User: The target is a DUF768 domain-containing protein from an unclassified Mesorhizobium.

Target sequence: MAKARTRDSISAFECDVIRQAFLRWVAEDNPPEEHRRPAVKHIVRIMSGNETIDPDMLDWIVRKEP

Starting antibody Fv, numbered sequentially along each chain: VH: EVQLVQSGAEVKKPGSSVKVSCKASGYSFSNSAISWVRQAPGQGLEWMGEIIPLFDKAYYAQKFQGRVTITADESTSTAYMELSSLRSEDTAVYYCARERLLPVTLELYWGQGTLVTVSS VL: NFMLTQPHSVSESPGKTVTISCTRSSGSIDSEFLQWYQQRPGSAPTTVIYRGNNRQSGVPDRFSGSIDSSSNSASLTISGLKTEDEADYYCQSYDVSIREAVFGGGTKLTVL

Predicted structure:
Amino acid sequence: MAKARTRDSISAFECDVIRQAFLRWVAEDNPPEEHRRPAVKHIVRIMSGNETIDPDMLDWIVRKEP
Amino acid sequence: EVQLVQSGAEVKKPGSSVKVSCKASGYSFSNSAISWVRQAPGQGLEWMGEIIPLFDKAYYAQKFQGRVTITADESTSTAYMELSSLRSEDTAVYYCARERLLPVTLELYWGQGTLVTVSS
Amino acid sequence: NFMLTQPHSVSESPGKTVTISCTRSSGSIDSEFLQWYQQRPGSAPTTVIYRGNNRQSGVPDRFSGSIDSSSNSASLTISGLKTEDEADYYCQSYDVSIREAVFGGGTKLTVL
């Protein structure tokens, strides 16, 4: 059985967890707007093991509307 | 204030296991990546692995796969590193380090270290 | 999988400037995952530089980090050297594709 190497897509559940953490971060710390998308991108890079990240997923996570 | 407090020093025999704890305070435990790094006497820093409690996911250095297990208990804000099949070469100070996942300020904090001595 | 290479030791006089290099062996150096740690004798490491060129809170501005893409290296520069800067310094990066952190071998700084 081969050990899984890590270039996994992010599940819908994981995206929601990241979004909820992002919303708490914004509410508690009010980080500069220009730091928001890059911070989420950083987390997604670690989680997925991918150098490139789907921009629509990042936009969904950092969107301002509920 | 952010603190990482590790369990005390241990003396172990070859072939046994050790489990070191790292209790975190100061901000939400789930907003952390907790790493384990060791340092043999007179040697450099060596990364062992990390856990991201928010996702209950751990990642391990290839060198330690099969021997190291990293876990977290959110209810006690504590991370654990267990190293099995100990050898004399595993004698080292074991550090935990904590990074905020979504940083406000640039922060990476280190525990005080836990000396593990492996001798017959 | 890559390695980070640092000089084994550097020395310089108080008040002068020293630069410690950290060269990545394969793949492009990535400032998003580039840290510098200071370890004084008998102590736990402390963070000096985070993500290439950002100083950790409480670190004096005489410490600075930089990236040179052409040499595929990072540098820690310490100006106005003080005797308390005598320590071991480690760079650290992260291989995203295998989710594994990589430490340099460390550099012993002597202030004479």

Model: Every structure and binding outcome here is a computed prediction, not a measurement.

User: How does the candidate with VH V104T and VL E100D bind compared with the start?

Model: It is predicted to bind far more weakly. VH V104 originally rests against target D29, while VL E100 has no stable contact. The candidate cannot be placed reliably on the target, so contacts cannot explain the drop.

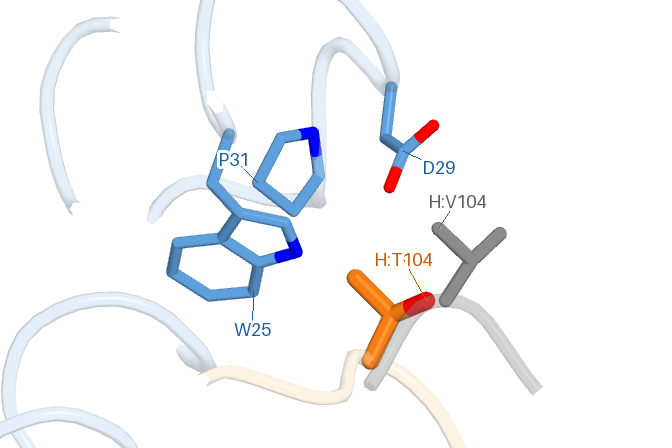
VH V104T is shown near target W25, D29 and P31, with the old side chain gray, the new one orange and target residues blue. Only one of the repeated predictions is pictured each time, with dashes for its possible hydrogen bonds; the discussion ignores those that don't recur across predictions.

User: In which direction does binding move with VH A33T and VH L102F?

Model: Sharply upward, in the prediction, making this the best design so far. VH position 33 makes no steady contact either way. VH F102 keeps leucine's contacts with target A21, W25 and I43 and adds F22, giving up A39 and a backbone hydrogen bond to W25. The ring plausibly fills this hydrophobic patch better, though neither substitution is tested alone. Both carry forward.

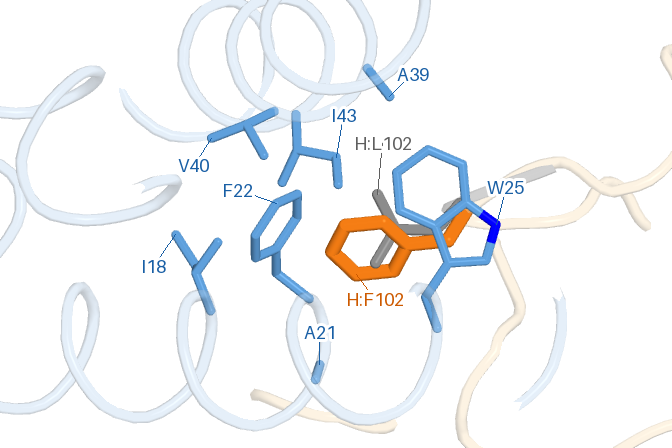
VH L102F is shown among target A21, F22, W25 and I43.

User: What do VL E32F and VL F33E do to the strength of the complex?

Model: They are expected to weaken it greatly. The hydrogen bond to target H42 and salt bridge to R45 move from VL position 32 to 33, but the relocated ring meets target P38 and H42 without reaching I46. VL D30 also loses its salt bridge. The placement of charge and ring apparently matters.

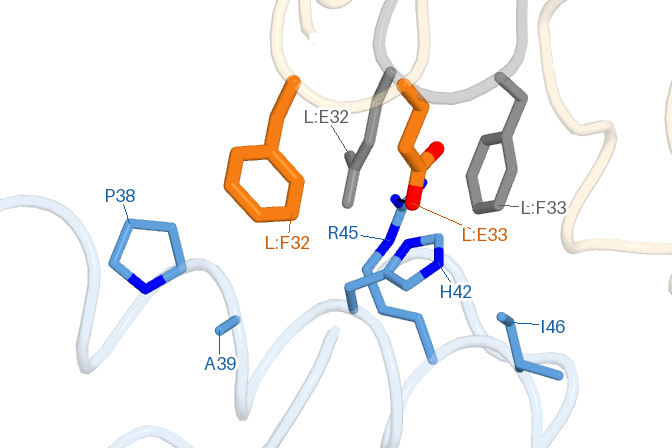
VL E32F and F33E are shown beside target P38, H42, R45 and I46.

User: Does the candidate with VH Y59S and VH L101M bind more tightly than the best design so far?

Model: No, predicted binding is weaker. Serine loses tyrosine's glancing contact with target I46 and M47, while methionine meets target I43 as leucine does. Neighbouring contacts rearrange, and neither substitution can be singled out.

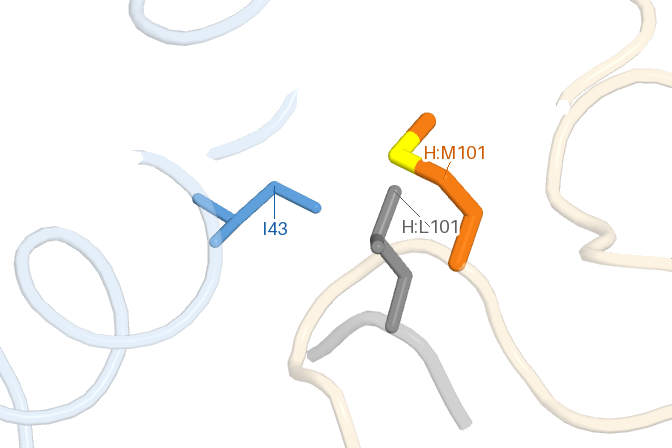
VH L101M is shown next to target I43.

User: Characterise the outcome of VL F33Q with VL V96R.

Model: Severely impaired binding is predicted, with no dependable bound structure. Beforehand, VL F33 covers target H42, R45 and I46, and VL V96 touches target R45, G49 and E51. Replacing both nonpolar side chains may cost that packing.

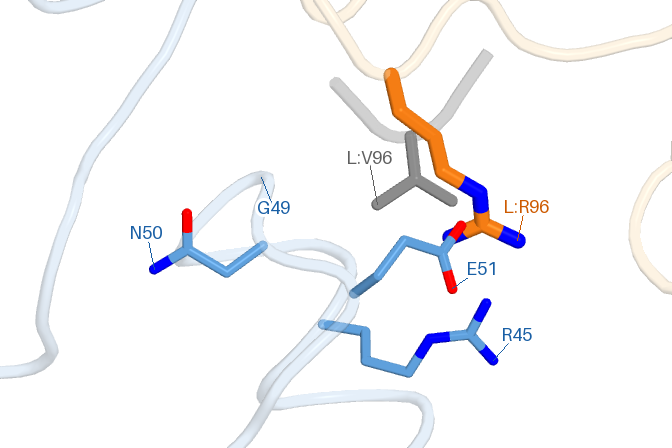
VL V96R is shown near target R45, G49 and E51.

User: How does the candidate with VH L101W and VH F102H compare?

Model: It is modelled to bind much more weakly than the best design so far. Tryptophan keeps target I43 and adds A21, but histidine only grazes W25, and the antibody shifts. The more polar ring seems a poor replacement for phenylalanine, although the bulky tryptophan may contribute.

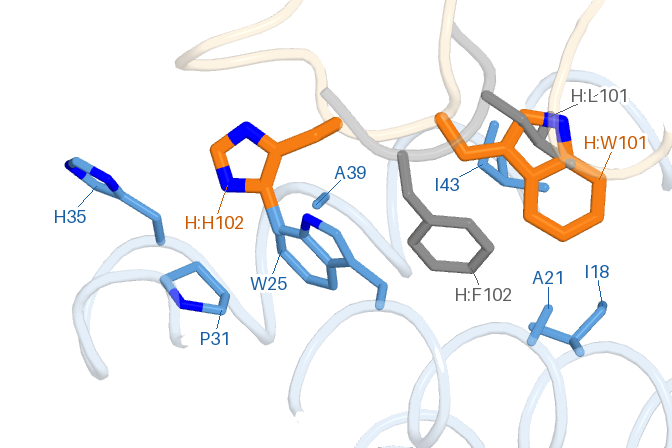
VH L101W and F102H are shown with target A21, W25 and I43.

User: Which way does binding go with VL R51K and VL R99G?

Model: Steeply downward, by prediction. Lysine loses the hydrogen bond to target H42. Glycine gives up a salt bridge to target D8 and hydrogen bonds to the backbone of I46, M47 and S48, making just a backbone bond to R7 as the antibody shifts. Both arginines may be anchors.

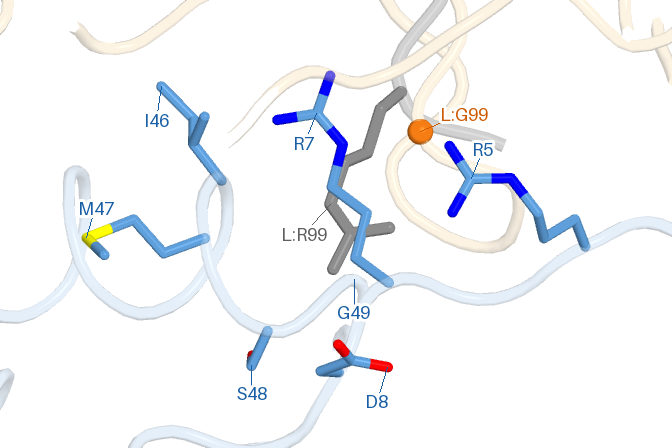
VL R99G is shown with target R7, D8, I46, M47 and S48.

User: What does VL F33H alone do to the complex?

Model: It greatly weakens the modelled complex. Histidine touches and hydrogen-bonds to target H42 but loses phenylalanine's packing against R45 and I46. Covering this stretch of helix appears to be worth more than the added polar bond.

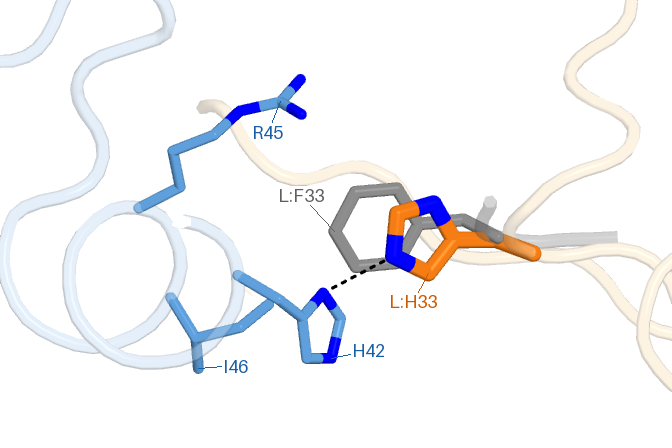
VL F33H is shown against target H42, R45 and I46.

User: Does VH V104T alone give tighter binding?

Model: Yes, predicted binding is tighter, and it carries forward into the best design so far. Threonine is about valine's size and still rests against target D29, while its hydroxyl allows hydrogen bonds to W25 and D29. The VH P103 backbone loses its bond to target W25. The first candidate's decline may therefore reflect VL E100D or the earlier background.

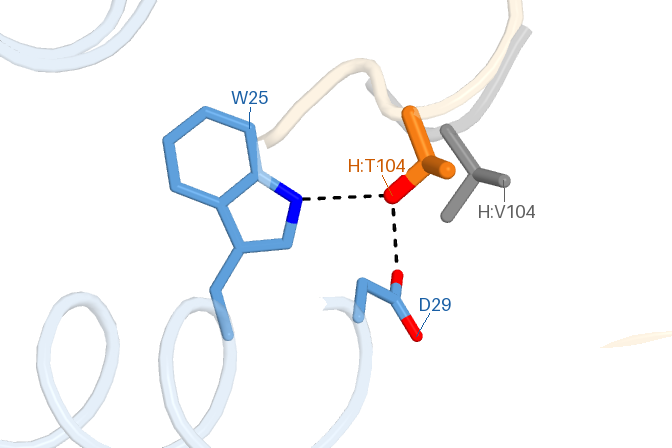
VH V104T is shown beside target W25 and D29.

User: Characterise the outcome of VH F102V with VH T104F.

Model: Computed binding is heavily impaired. Valine reaches target A39 and I43 but leaves A21, F22 and W25, and VH F104 finds no stable partner to replace threonine's. The antibody shifts, losing hydrogen bonds to target H42. A ring at VH 104 apparently cannot stand in for one at VH 102.

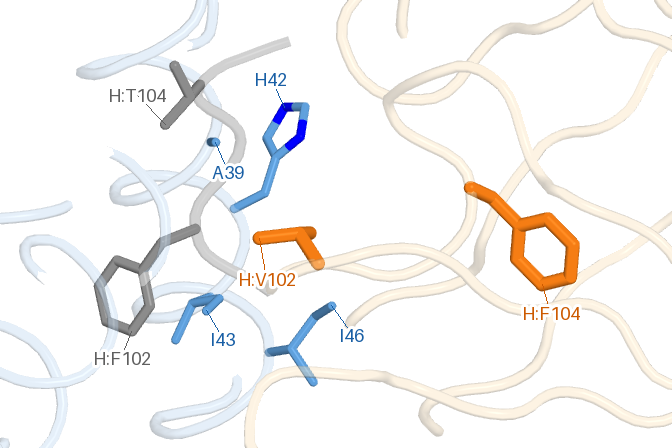
VH F102V and T104F are shown near target A39, H42 and I43, with the old binder laid onto the new pose.

User: How does the VH F55R candidate bind compared with the best design so far?

Model: Far more weakly, in the prediction. Arginine gains a salt bridge to target E14 and bonds to the backbone of S9 and M47, but abandons V17 and I18. VH K57 loses its own bridge to target E14, and VH T104 its hydrogen bonds. The new polar contacts seem not to repay these losses.

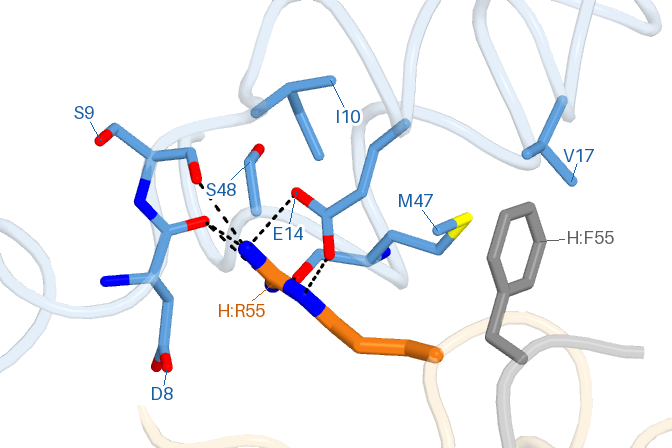
VH F55R is shown among target D8, S9, E14, V17 and M47.

User: In which direction do VH T104D and VL D30Y move binding?

Model: Strongly downward, as modelled. VH D104 touches target W25 and bonds to H35 but loses threonine's hydrogen bonds, perhaps repelled by target D29. VL Y30 trades a salt bridge with target R45 for a hydrogen bond to E51. Bonds to target H42 also disappear.

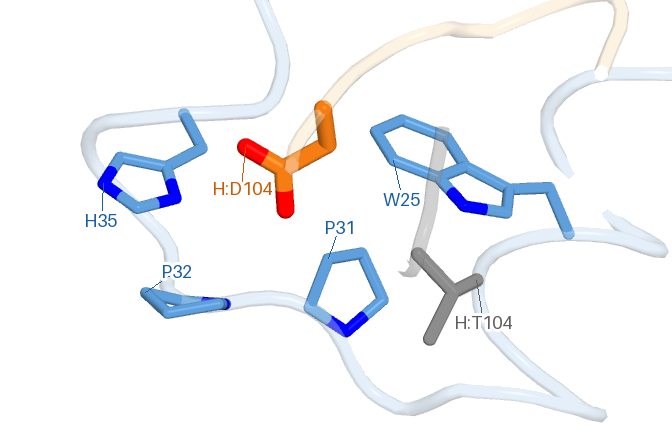
VH T104D is shown near target W25 and H35, with the old binder laid onto the new pose.

User: What do VH F55R and VH Y59H do to the strength of the complex?

Model: They are predicted to weaken it markedly. Arginine bridges to target D8 and E14 but again leaves V17 and I18, while histidine loses tyrosine's faint contacts. This supports the inference that VH 55 needs hydrophobic packing.

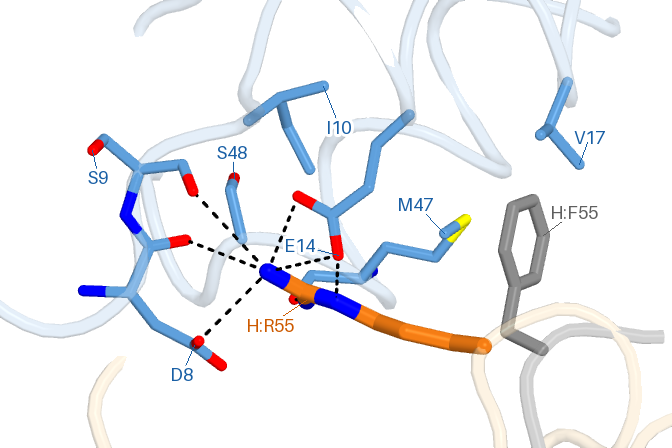
VH F55R is shown with target D8, E14, V17 and M47.

User: Do VL S97R and VL R99L make binding tighter?

Model: No, it is expected to be much weaker. VL position 97 goes from brushing target A4 and G49 to lying against E51. VL L99 touches target I46 and G49, but cannot form arginine's salt bridge or its bonds to the target backbone, which is probably the main cost.

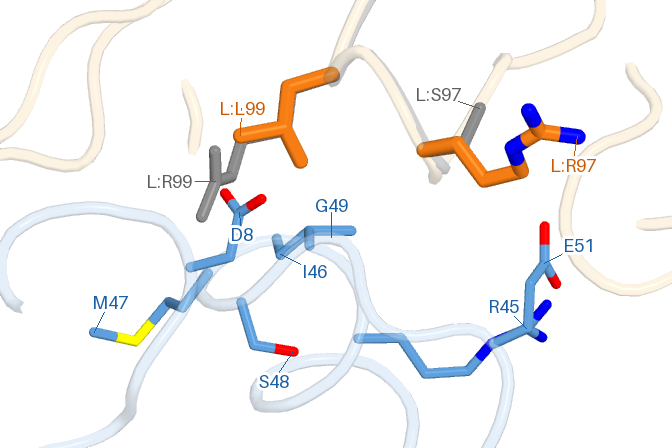
VL S97R and R99L are shown near target D8, I46, G49 and E51.

User: Characterise the outcome of VH T104V with VL I98L.

Model: Predicted binding is greatly impaired. Valine touches target W25 without threonine's hydrogen bonds, and leucine loses isoleucine's contact with target K3. The reversal fits threonine's earlier benefit, but the share due to VL I98L is unclear.

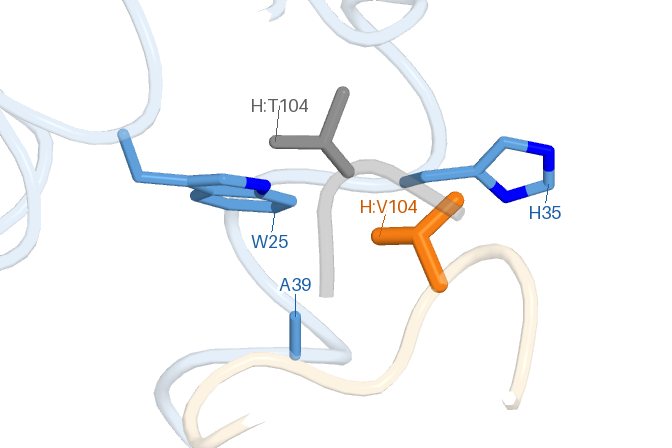
VH T104V is shown near target W25, H35 and A39, with the old binder laid onto the new pose.

User: How does the VH I52Y candidate compare?

Model: It is predicted to bind about as tightly as the best design so far, and is not kept. Isoleucine skims target I46 and M47, whereas tyrosine settles against I46. Contacts lost by VH F55 and VL R99 may offset that gain.

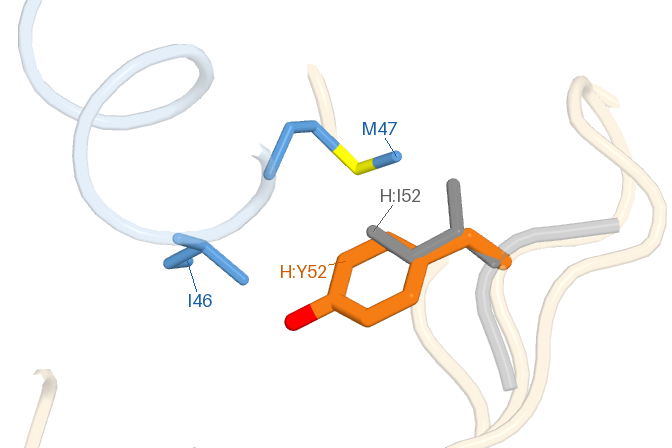
VH I52Y is shown beside target I46 and M47.

User: Which design is best overall, and what does this target want from a binder?

Model: The best carries VH A33T, L102F and V104T, and is predicted to bind far better than the start, with a confidently modelled interface.

Final design: VH: EVQLVQSGAEVKKPGSSVKVSCKASGYSFSNSTISWVRQAPGQGLEWMGEIIPLFDKAYYAQKFQGRVTITADESTSTAYMELSSLRSEDTAVYYCARERLFPTTLELYWGQGTLVTVSS VL: NFMLTQPHSVSESPGKTVTISCTRSSGSIDSEFLQWYQQRPGSAPTTVIYRGNNRQSGVPDRFSGSIDSSSNSASLTISGLKTEDEADYYCQSYDVSIREAVFGGGTKLTVL

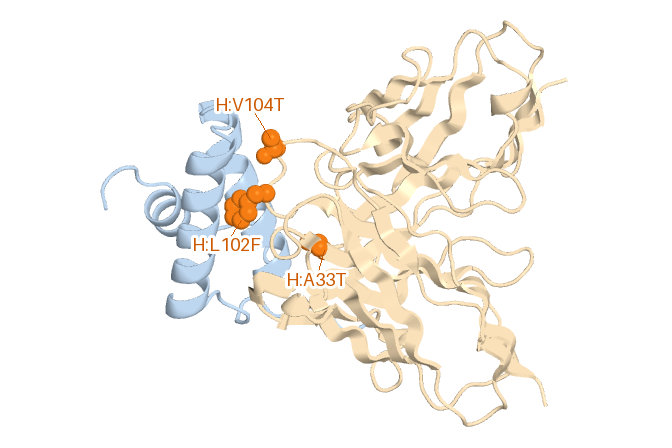
The whole final complex is shown with the target pale blue, the binder pale orange and side chains that differ from the start as orange spheres.

The predictions favor phenylalanine at three places: VH 102 against target A21, F22, W25 and I43; VH 55 against target V17, I18 and M47; and VL 33 across target H42, R45 and I46.

Around these, they favor a small hydrogen-bonding threonine at VH 104 for target W25 and D29, and arginine at VL 99 for target D8 and the backbone from I46 to S48. The favored design also pairs VH K57 with target E14, and VL D30, E32 and R51 with the target's H42 and R45 patch. Single substitutions support the choices at VH 55, VH 104 and VL 33; the rest rely on paired changes or contacts alone.

The predictions argue against making those rings polar or small, putting bulk or negative charge at VH 104, and removing VL R99, even when the replacement offers new contacts.